Target, a nuclear transport factor 2 family protein: MMKNKEEEAEAEIKEMVDQETQAWDNQDVDKLMGIFHHDMVWPWPRTPQSHDPLDWIFELGRFNYERWRKEWTELFASHRLVHNNRKIVKINVSKEADGAFAVVDVDTLWQRISDGKDFHWHGRACKIYTKLNDKWKMISHTGLLDYSSRQN
Binder, the starting design: NYDLLFEIVVTKDPIEPSDDPDPEMPDLNDPNVVTAYFGDRLLVFEFVYEGDSVTVYIYLYRKKQ

This is the structural model for those sequences.
């Protein structure tokens, strides 16, 4: 039975999310750099405690290949991965199957090797993908939103 | 001229595709609008503030041939 373009793209995006998860699980910097577009837009929170869009900072979030390769390499050398749970909430694919987004619940816990301090990525994110030269690339990643319990 | 691939509505609550079938393109010169280009793709963030809250609209466009 032949899949339509939307079903094929949805499966490809599920695979993109899975491959990214595997890259984090294996601390594979090169694989991460292959998934993320080198100019991707990744707004960051102003403080570690807030992922509210009111607090996003775009000037610091702009992806830079050399910066992120260095920072991820340093993260992986200085931290142990405790767990990495990713749950796809939804995938939406454009009519022509050349753009997509995935809404993903993230629960990734690192522990700093030097002193055992936790570094926790927790929340809901939107990952935005487009096909460039027939290959999916992530061009944006929102901050991690904790919409269910942040203010309580 | 651009074709819209999708519009996303981001709030403190769920992240959803918009149900607006034909949203007007934001003013790209507005200080509350952030743009990024990826070849023939245009990514647009539009921040709409109401009191202590913000709604973020994210648009992905493809340039027409």
């Amino acid at each position: 039975m032949m899949k339509n373009k939307e079903e094929e793209a949805e499966a490809e995006i599920k695979e993109m999310v899975d491959q990214e998860t595997q890259a984090w699980d294996n601390q594979d910097v090169d694989k991460l750099m292959g998934i993320f577009h080198h100019d991707m837009v990744w707004p960051w929170p102003r403080t570690p405690q807030s992922h509210d869009p009111l607090d996003w900072i775009f000037e610091l979030g702009r992806f830079n290949y050399e910066r992120w390769r260095k920072e991820w390499t340093e993260l992986f050398a200085s931290h142990r991965l405790v767990h990495n749970n990713r749950k796809i909430v939804k995938i939406n694919v454009s009519k022509e199957a050349d753009g997509a987004f995935a809404v993903v619940d993230v629960d990734t816990l690192w522990q700093r090797i030097s002193d055992g301090k936790d570094f926790h990525w927790h929340g809901r994110a939107c990952k935005i993908y487009t096909k460039l030269n027939d290959k999916w690339k992530m061009i944006s990643h929102t901050g991690l939103l904790d919409y269910s319990s942040r203010q309580n | 001229n651009y074709d819209l691939l999708f519009e996303i509505v981001v709030t403190k609550d769920p992240i959803e595709p918009s149900d607006d079938p034909d949203p007007e393109m934001p003013d790209l010169n507005d200080p509350n609008v952030v743009t990024a280009y990826f070849g023939d793709r245009l990514l647009v963030f539009e921040f709409v503030y109401e009191g202590d809250s913000v709604t973020v609209y994210i648009y992905l466009y493809r340039k027409k041939q």

Where does this binder sit? The target offers a broad, mostly greasy face. Strand residues F101, V103, C126, I128 and I139 lie at its center, and V41, P53, L54, W56 and F58 line one side. Charge is sparse: K90, D98 and D52 are the main charged partners. The binder is a small protein of 65 residues whose five strands carry nearly all the contacts. Its F6, I8, I15, L43 and I58 cover the center, its F45, F47, V54 and V56 cover the V41-to-F58 side, and its F38 reaches H37, D39, M40 and I139. Its R41 and R62 form salt bridges with the target's D98, its E16 with K90, and its K12 with D52.

Everything here is computed, not measured: the structures are models, and each mutation's effect is inferred from how favorably a structure prediction model rates the interface. Each design changes the incumbent, the design that ranks highest so far, and replaces it only if it ranks higher. The reasons offered are inferences.

What happens if the binder's first residue, in a loop at the chain end, gains a negative charge through N1D?

Prediction: affinity holds steady, and the incumbent stays. Neither N1 nor D1 has a steady target contact, so a new charge here probably has little to act on. The binder's F38 loses its touch on the target's M40, at no visible cost.

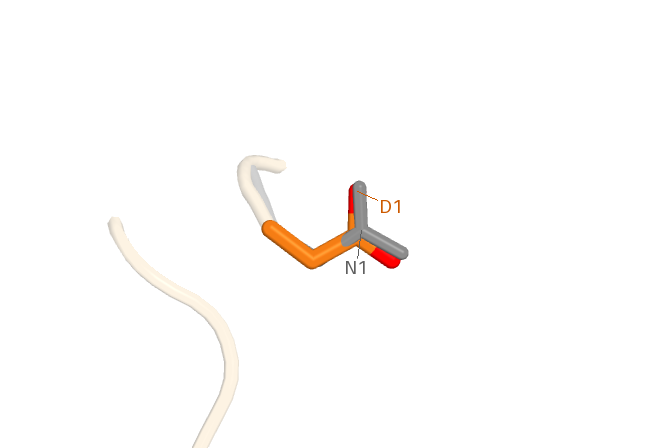
Close-up of N1D, with the old side chain gray and the new one orange; target residues would be blue, but none is close enough to be drawn. Dashes in these pictures mark polar contacts in a single prediction; the discussion ignores those that don't recur across predictions.

F45 sits on strand 4 against the target's V41 and F58. What does a long, positively charged side chain do there, in F45R?

Prediction: binding is weaker, so the incumbent stays. R45 still lies against V41 and F58, and the backbone of the binder's D13 even gains an H-bond to the target's Y147. The likely problem is chemical character: a charge now rests on greasy neighbors that cannot pair with it.

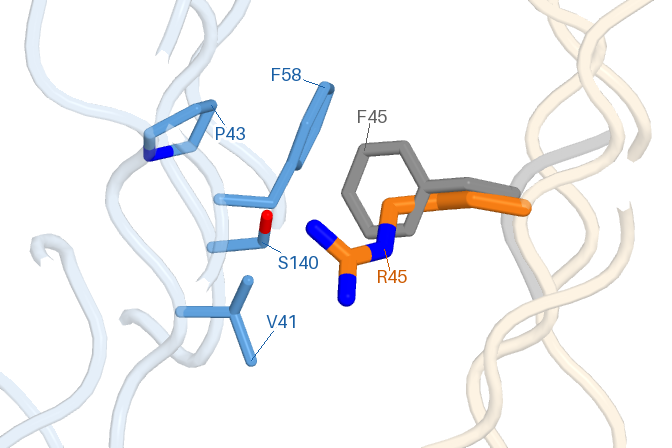
Close-up of F45R beside the target's V41, P43, F58 and S140.

Two neighbors on strand 2 change together, E16S and P17E. Can the edge of the interface absorb both?

Prediction: affinity is essentially unchanged, and the incumbent is kept. E16 had a salt bridge with the target's K90, which S16 only grazes. P17 rested on F101; E17 keeps that contact and adds an H-bond to N92. The new polar contact may offset the lost charge pair, though the two mutations cannot be separated.

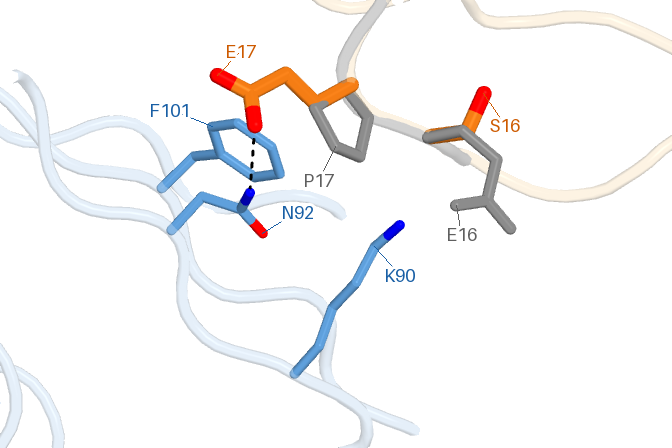
Close-up of E16S and P17E near the target's K90, N92 and F101.

Now strands 3 and 4 change at once, with F38E and F45Y. How does the interface respond to an acid at one position and an added hydroxyl at the other?

Prediction: binding is much weaker, and the incumbent remains. F38 had spread over the target's H37, D39, M40 and I139; E38 keeps only H37 and forms H-bonds to H37 and H38. Y45 trades F58 for P43 and gains an H-bond to S140. Swapping a greasy ring for a charged group at 38 is a plausible cause, but this pair alone cannot assign the blame.

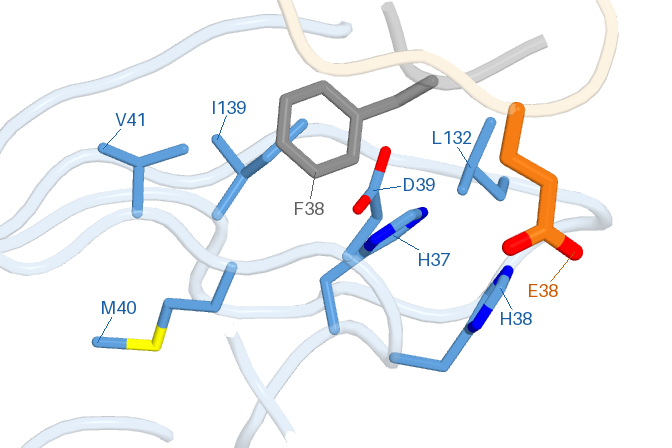
Close-up of F38E near the target's H37, H38, D39, M40, V41, L132 and I139.

F45Y returns, this time with V56I on strand 5. Does a hydroxyl at 45 plus one extra carbon at 56 change the picture?

Prediction: affinity barely moves, so the incumbent stands. Y45 stays on the target's F58 and gains an H-bond to S140 but leaves V41, while I56 keeps V56's contacts with P53 and W56. Both replacements largely preserve the character of the originals, which probably explains the even result.

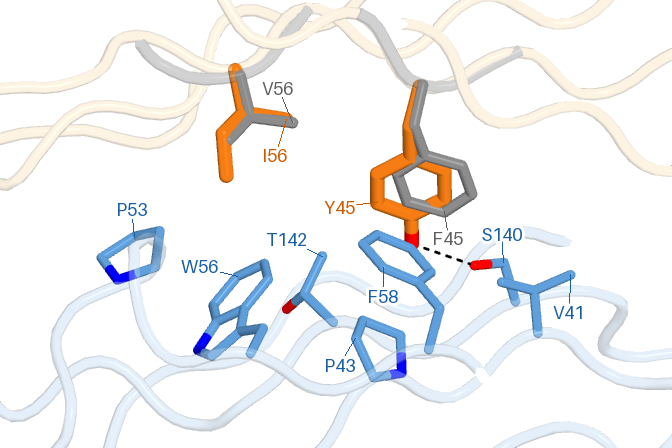
Close-up of F45Y and V56I near the target's V41, P43, P53, W56, F58, S140 and T142.

F47, also on strand 4, lies across two aromatic target residues, W56 and F58. Is its ring needed, or will the smaller, still greasy leucine of F47L do?

Prediction: there is no real change in binding, and the incumbent is retained. L47 keeps F58 but gives up W56, and the binder's V56 also leaves P53. Greasy character seems to matter more here than aromaticity.

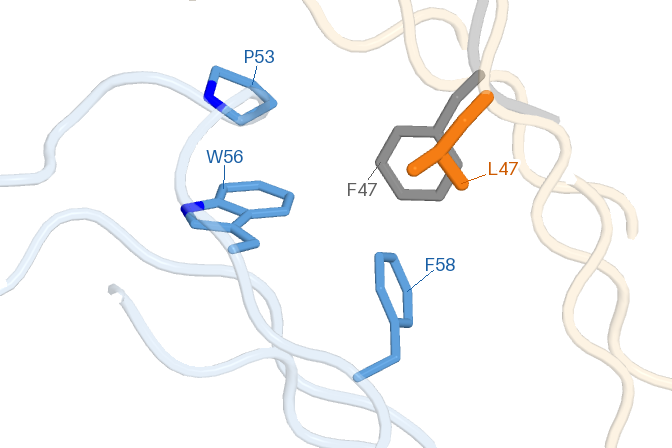
Close-up of F47L beside the target's P53, W56 and F58.

On strand 1, F6 meets the target's G99, A100, F101 and I128. What if it grows larger in F6W, while T11V makes a residue without steady target contact greasier?

Prediction: affinity decreases, leaving the incumbent in place. W6 keeps A100, F101 and I128 but loses G99, and the binder's I8, K12 and I15 each drop a contact. The larger ring may fit less well, though T11V could share the blame.

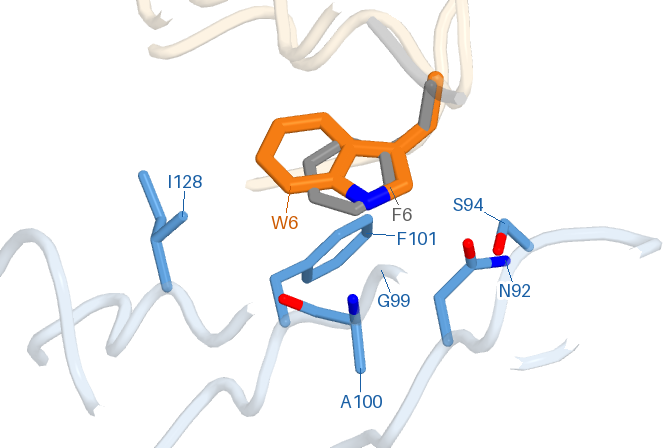
Close-up of F6W near the target's N92, S94, G99, A100, F101 and I128.

If larger is one test of position 6, smaller is another. What do F6L and, in a nearby loop, D13V do together?

Prediction: binding is weaker, and the incumbent holds. L6 touches the target's S94, G99 and A100 but no longer reaches F101 or I128, while V13 only brushes R124. Losing the aromatic ring's reach is a reasonable explanation, but D13V also removes a negative charge and cannot be cleared.

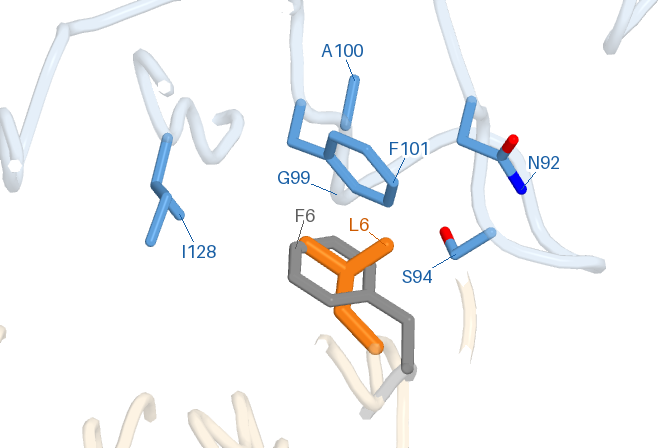
Close-up of F6L near the target's N92, S94, G99, A100, F101 and I128.

Suppose the loop residue becomes glycine instead, D13G, alongside F45Y. Which way does this pair lean?

Prediction: neither way; affinity is about level, and the incumbent stays. Neither D13 nor G13 holds a steady target contact. Y45 keeps F58, swaps V41 for P43 and again gains an H-bond to the target's S140, a polar contact that may make up for what is lost.

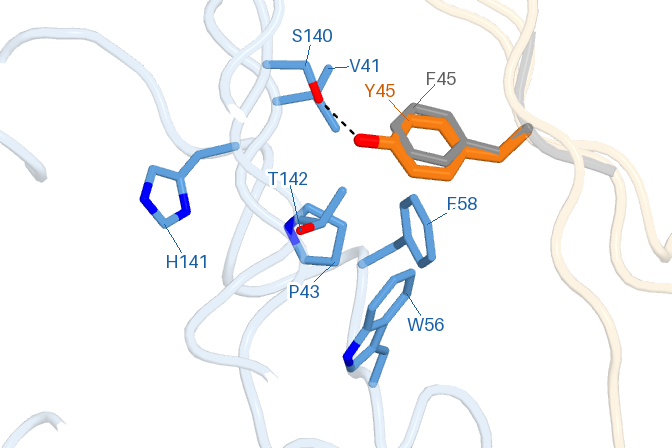
Close-up of F45Y near the target's V41, P43, W56, F58, S140, H141 and T142.

R41 on strand 4 pairs with the target's D98 and H-bonds to T130 and the backbone of K131; nearby, L43 covers V41 and I128. What follows from R41I with L43Y?

Prediction: binding is much weaker, so the incumbent remains. The model no longer places either residue with confidence, so their new contacts cannot be read. Isoleucine has no charge to pair with D98, which likely hurts, but L43Y may contribute too.

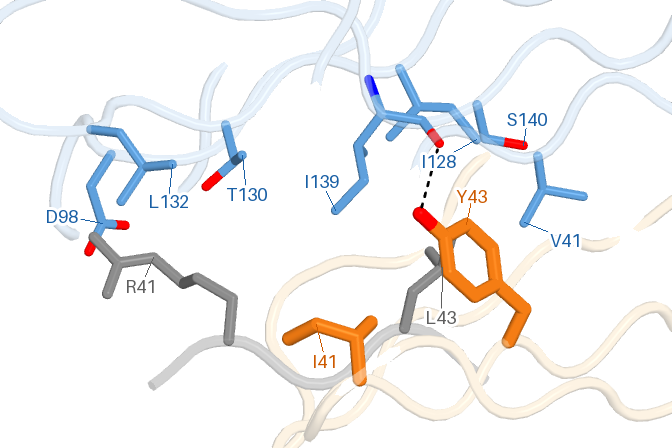
Close-up of R41I and L43Y near the target's V41, D98, I128, T130, L132, I139 and S140.

Two greasy residues on strand 3 are trimmed, V34A and F38L. How much bulk does this strand need?

Prediction: affinity is roughly the same, and the incumbent is kept. A34 still rests on the target's F58. L38 gives up M40 but keeps H37, D39 and I139. Both side chains remain greasy, which probably preserves most of what the originals offered.

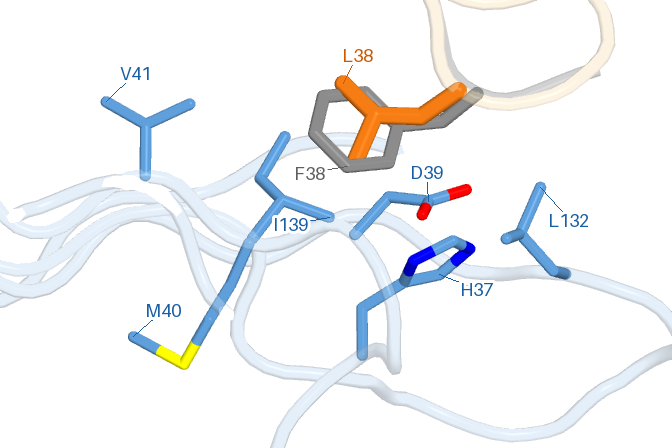
Close-up of F38L near the target's H37, D39, M40, V41, L132 and I139.

What about two residues that have no steady target contact at all? E7Q removes a charge on strand 1, and S18G removes a side chain in a loop.

Prediction: affinity increases, and this design becomes the incumbent, carrying Q7 and G18 forward. The contacts don't explain why, since neither new residue gains a steady one. The benefit could lie within the binder itself, but which mutation supplies it is unknown.

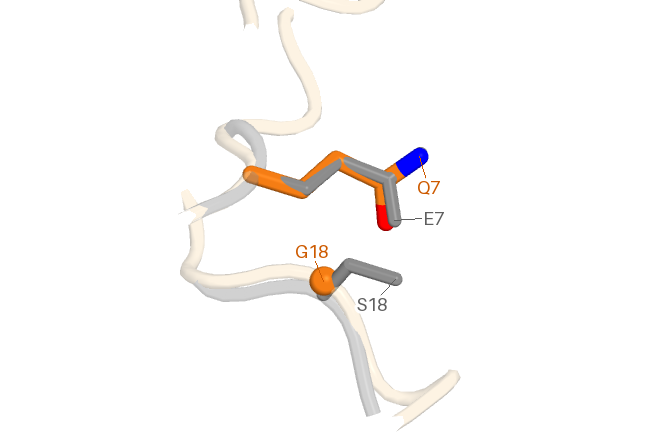
Close-up of E7Q and S18G, with no target residue close enough to be drawn.

On the new incumbent, I8V shortens a greasy side chain on strand 1 and E16V replaces the acid facing the target's K90. Does the pair matter?

Prediction: binding is about as strong as before, and the incumbent stays. V8 keeps F101 and C126 but loses I128. V16 gives up the salt bridge and just grazes F101, while the binder's P17 moves onto K90. Valine keeps position 8 greasy, which may limit the cost.

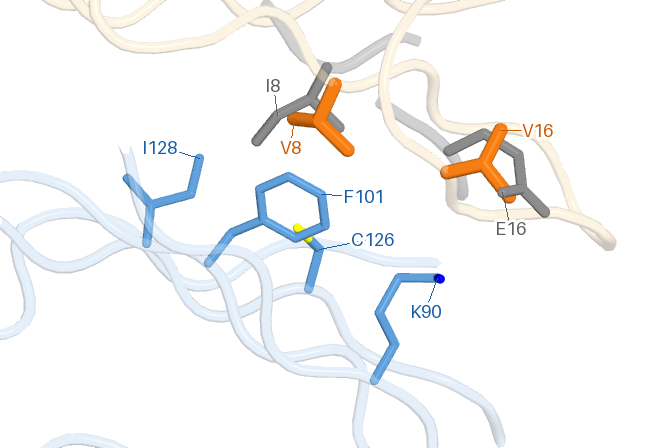
Close-up of I8V and E16V near the target's K90, F101, C126 and I128.

P14 opens strand 2 without a steady target contact. What does threonine do in its place, in P14T?

Prediction: binding is stronger, and T14 joins Q7 and G18 in the incumbent. T14 makes only a slight contact with the target's L145, too little to account for the gain. Proline restricts the backbone and lacks the NH that strands use for H-bonds, so relief from it is a possible reason.

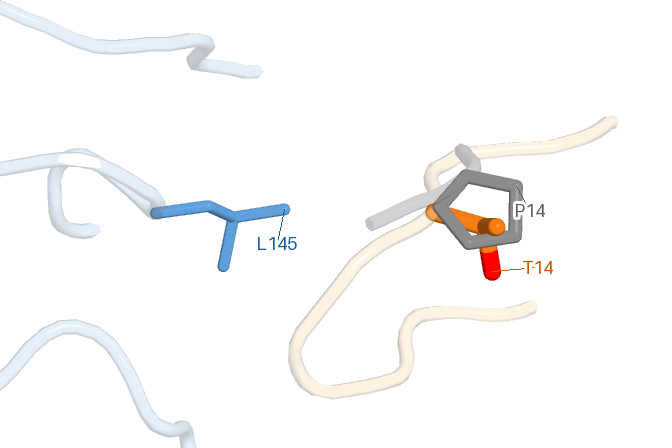
Close-up of P14T beside the target's L145.

Can two phenylalanines both become the larger tryptophan, F6W on strand 1 and F45W on strand 4?

Prediction: affinity decreases, and the incumbent stands. W6 loses the target's G99, while W45 keeps both V41 and F58. Elsewhere, the binder's L43 shifts from V41 to I139, and L60 leaves I139. Excess bulk is a fair suspicion, but the pair doesn't show which ring is at fault.

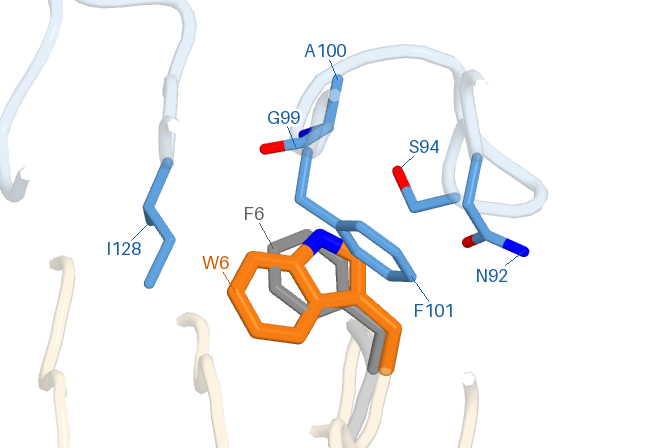
Close-up of F6W near the target's N92, S94, G99, A100, F101 and I128.

Position 16 has now carried serine and valine, each with a partner mutation. What does proline do there alone, in E16P?

Prediction: binding is weaker, so the incumbent stays. P16 has no steady target contact, and the salt bridge with K90 is gone. Serine and valine lost that bridge too without a drop, so the likelier culprit is proline's rigid backbone within a strand.

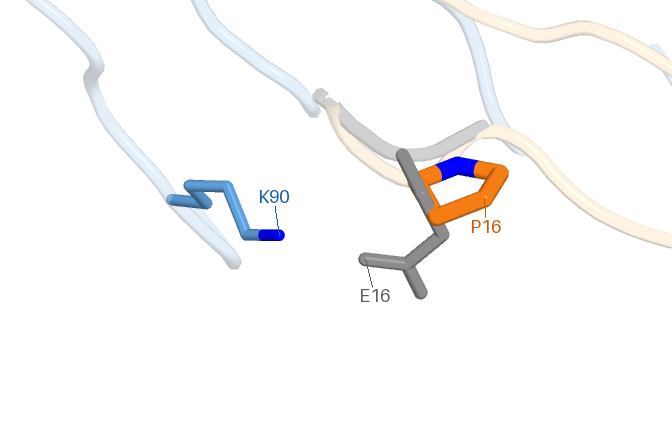
Close-up of E16P beside the target's K90.

Strand 1 changes twice more, with F6Y adding a hydroxyl and I8M adding a longer, flexible side chain. Do they suit the center of the site?

Prediction: binding is much weaker, and the incumbent is unchanged. Y6 keeps all of F6's contacts and adds an H-bond to the backbone of the target's A100, while M8 keeps all of I8's. The binder's L5 loses S94 and L60 loses I139, but these small losses hardly explain so large a drop.

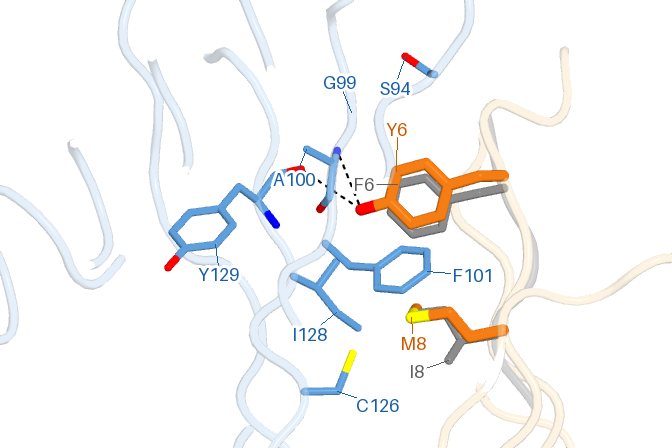
Close-up of F6Y and I8M near the target's S94, G99, A100, F101, C126, I128 and Y129.

The incumbent is now the overall best, and it differs from the start by E7Q, P14T and S18G: NYDLLFQIVVTKDTIEPGDDPDPEMPDLNDPNVVTAYFGDRLLVFEFVYEGDSVTVYIYLYRKKQ

Its predicted affinity is far higher than the starting design's, yet its modelled interface is largely the same. None of the three mutations adds a steady contact of its own, although the binder's I15 now also reaches the target's R124 and L145.

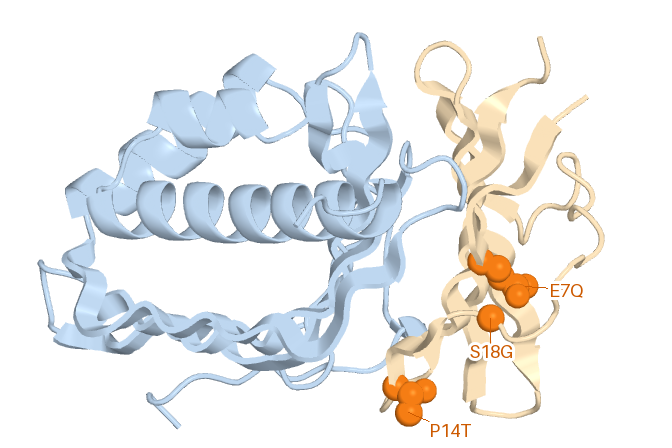
The whole final complex, with the target pale blue, the binder pale orange, and the side chains at the changed positions 7, 14 and 18 as orange spheres.

What, then, does this target want from a binder? The predictions favor a greasy sheet with a few well-placed charges. At position 6, facing the target's G99, A100, F101 and I128, they favor phenylalanine: every design that replaced it ranked lower, though always with a second mutation. Position 8 seems to accept isoleucine or valine, while methionine is in doubt because it was tried only beside F6Y.

Along V41 and F58, position 45 favors an uncharged aromatic. Tyrosine held level in two of its three pairings, arginine alone weakened predicted binding, and tryptophan remains unclear. Position 47 accepts phenylalanine or leucine. Position 38, near H37 and I139, appears to want a greasy side chain, since leucine was tolerated in a pair and glutamate appeared in a much weaker one. Small greasy changes at 34 and 56 also look tolerable.

For charge, the predictions favor keeping R41 opposite D98, though its loss was tested only together with L43Y. The salt bridge from E16 to K90 looks dispensable, but proline at 16 does not suit the strand. Finally, residues off the interface deserve attention: all the predicted gains came from positions with little or no target contact. What to avoid, on this evidence, is a charge on the greasy face, a replacement for F6, and proline at position 16.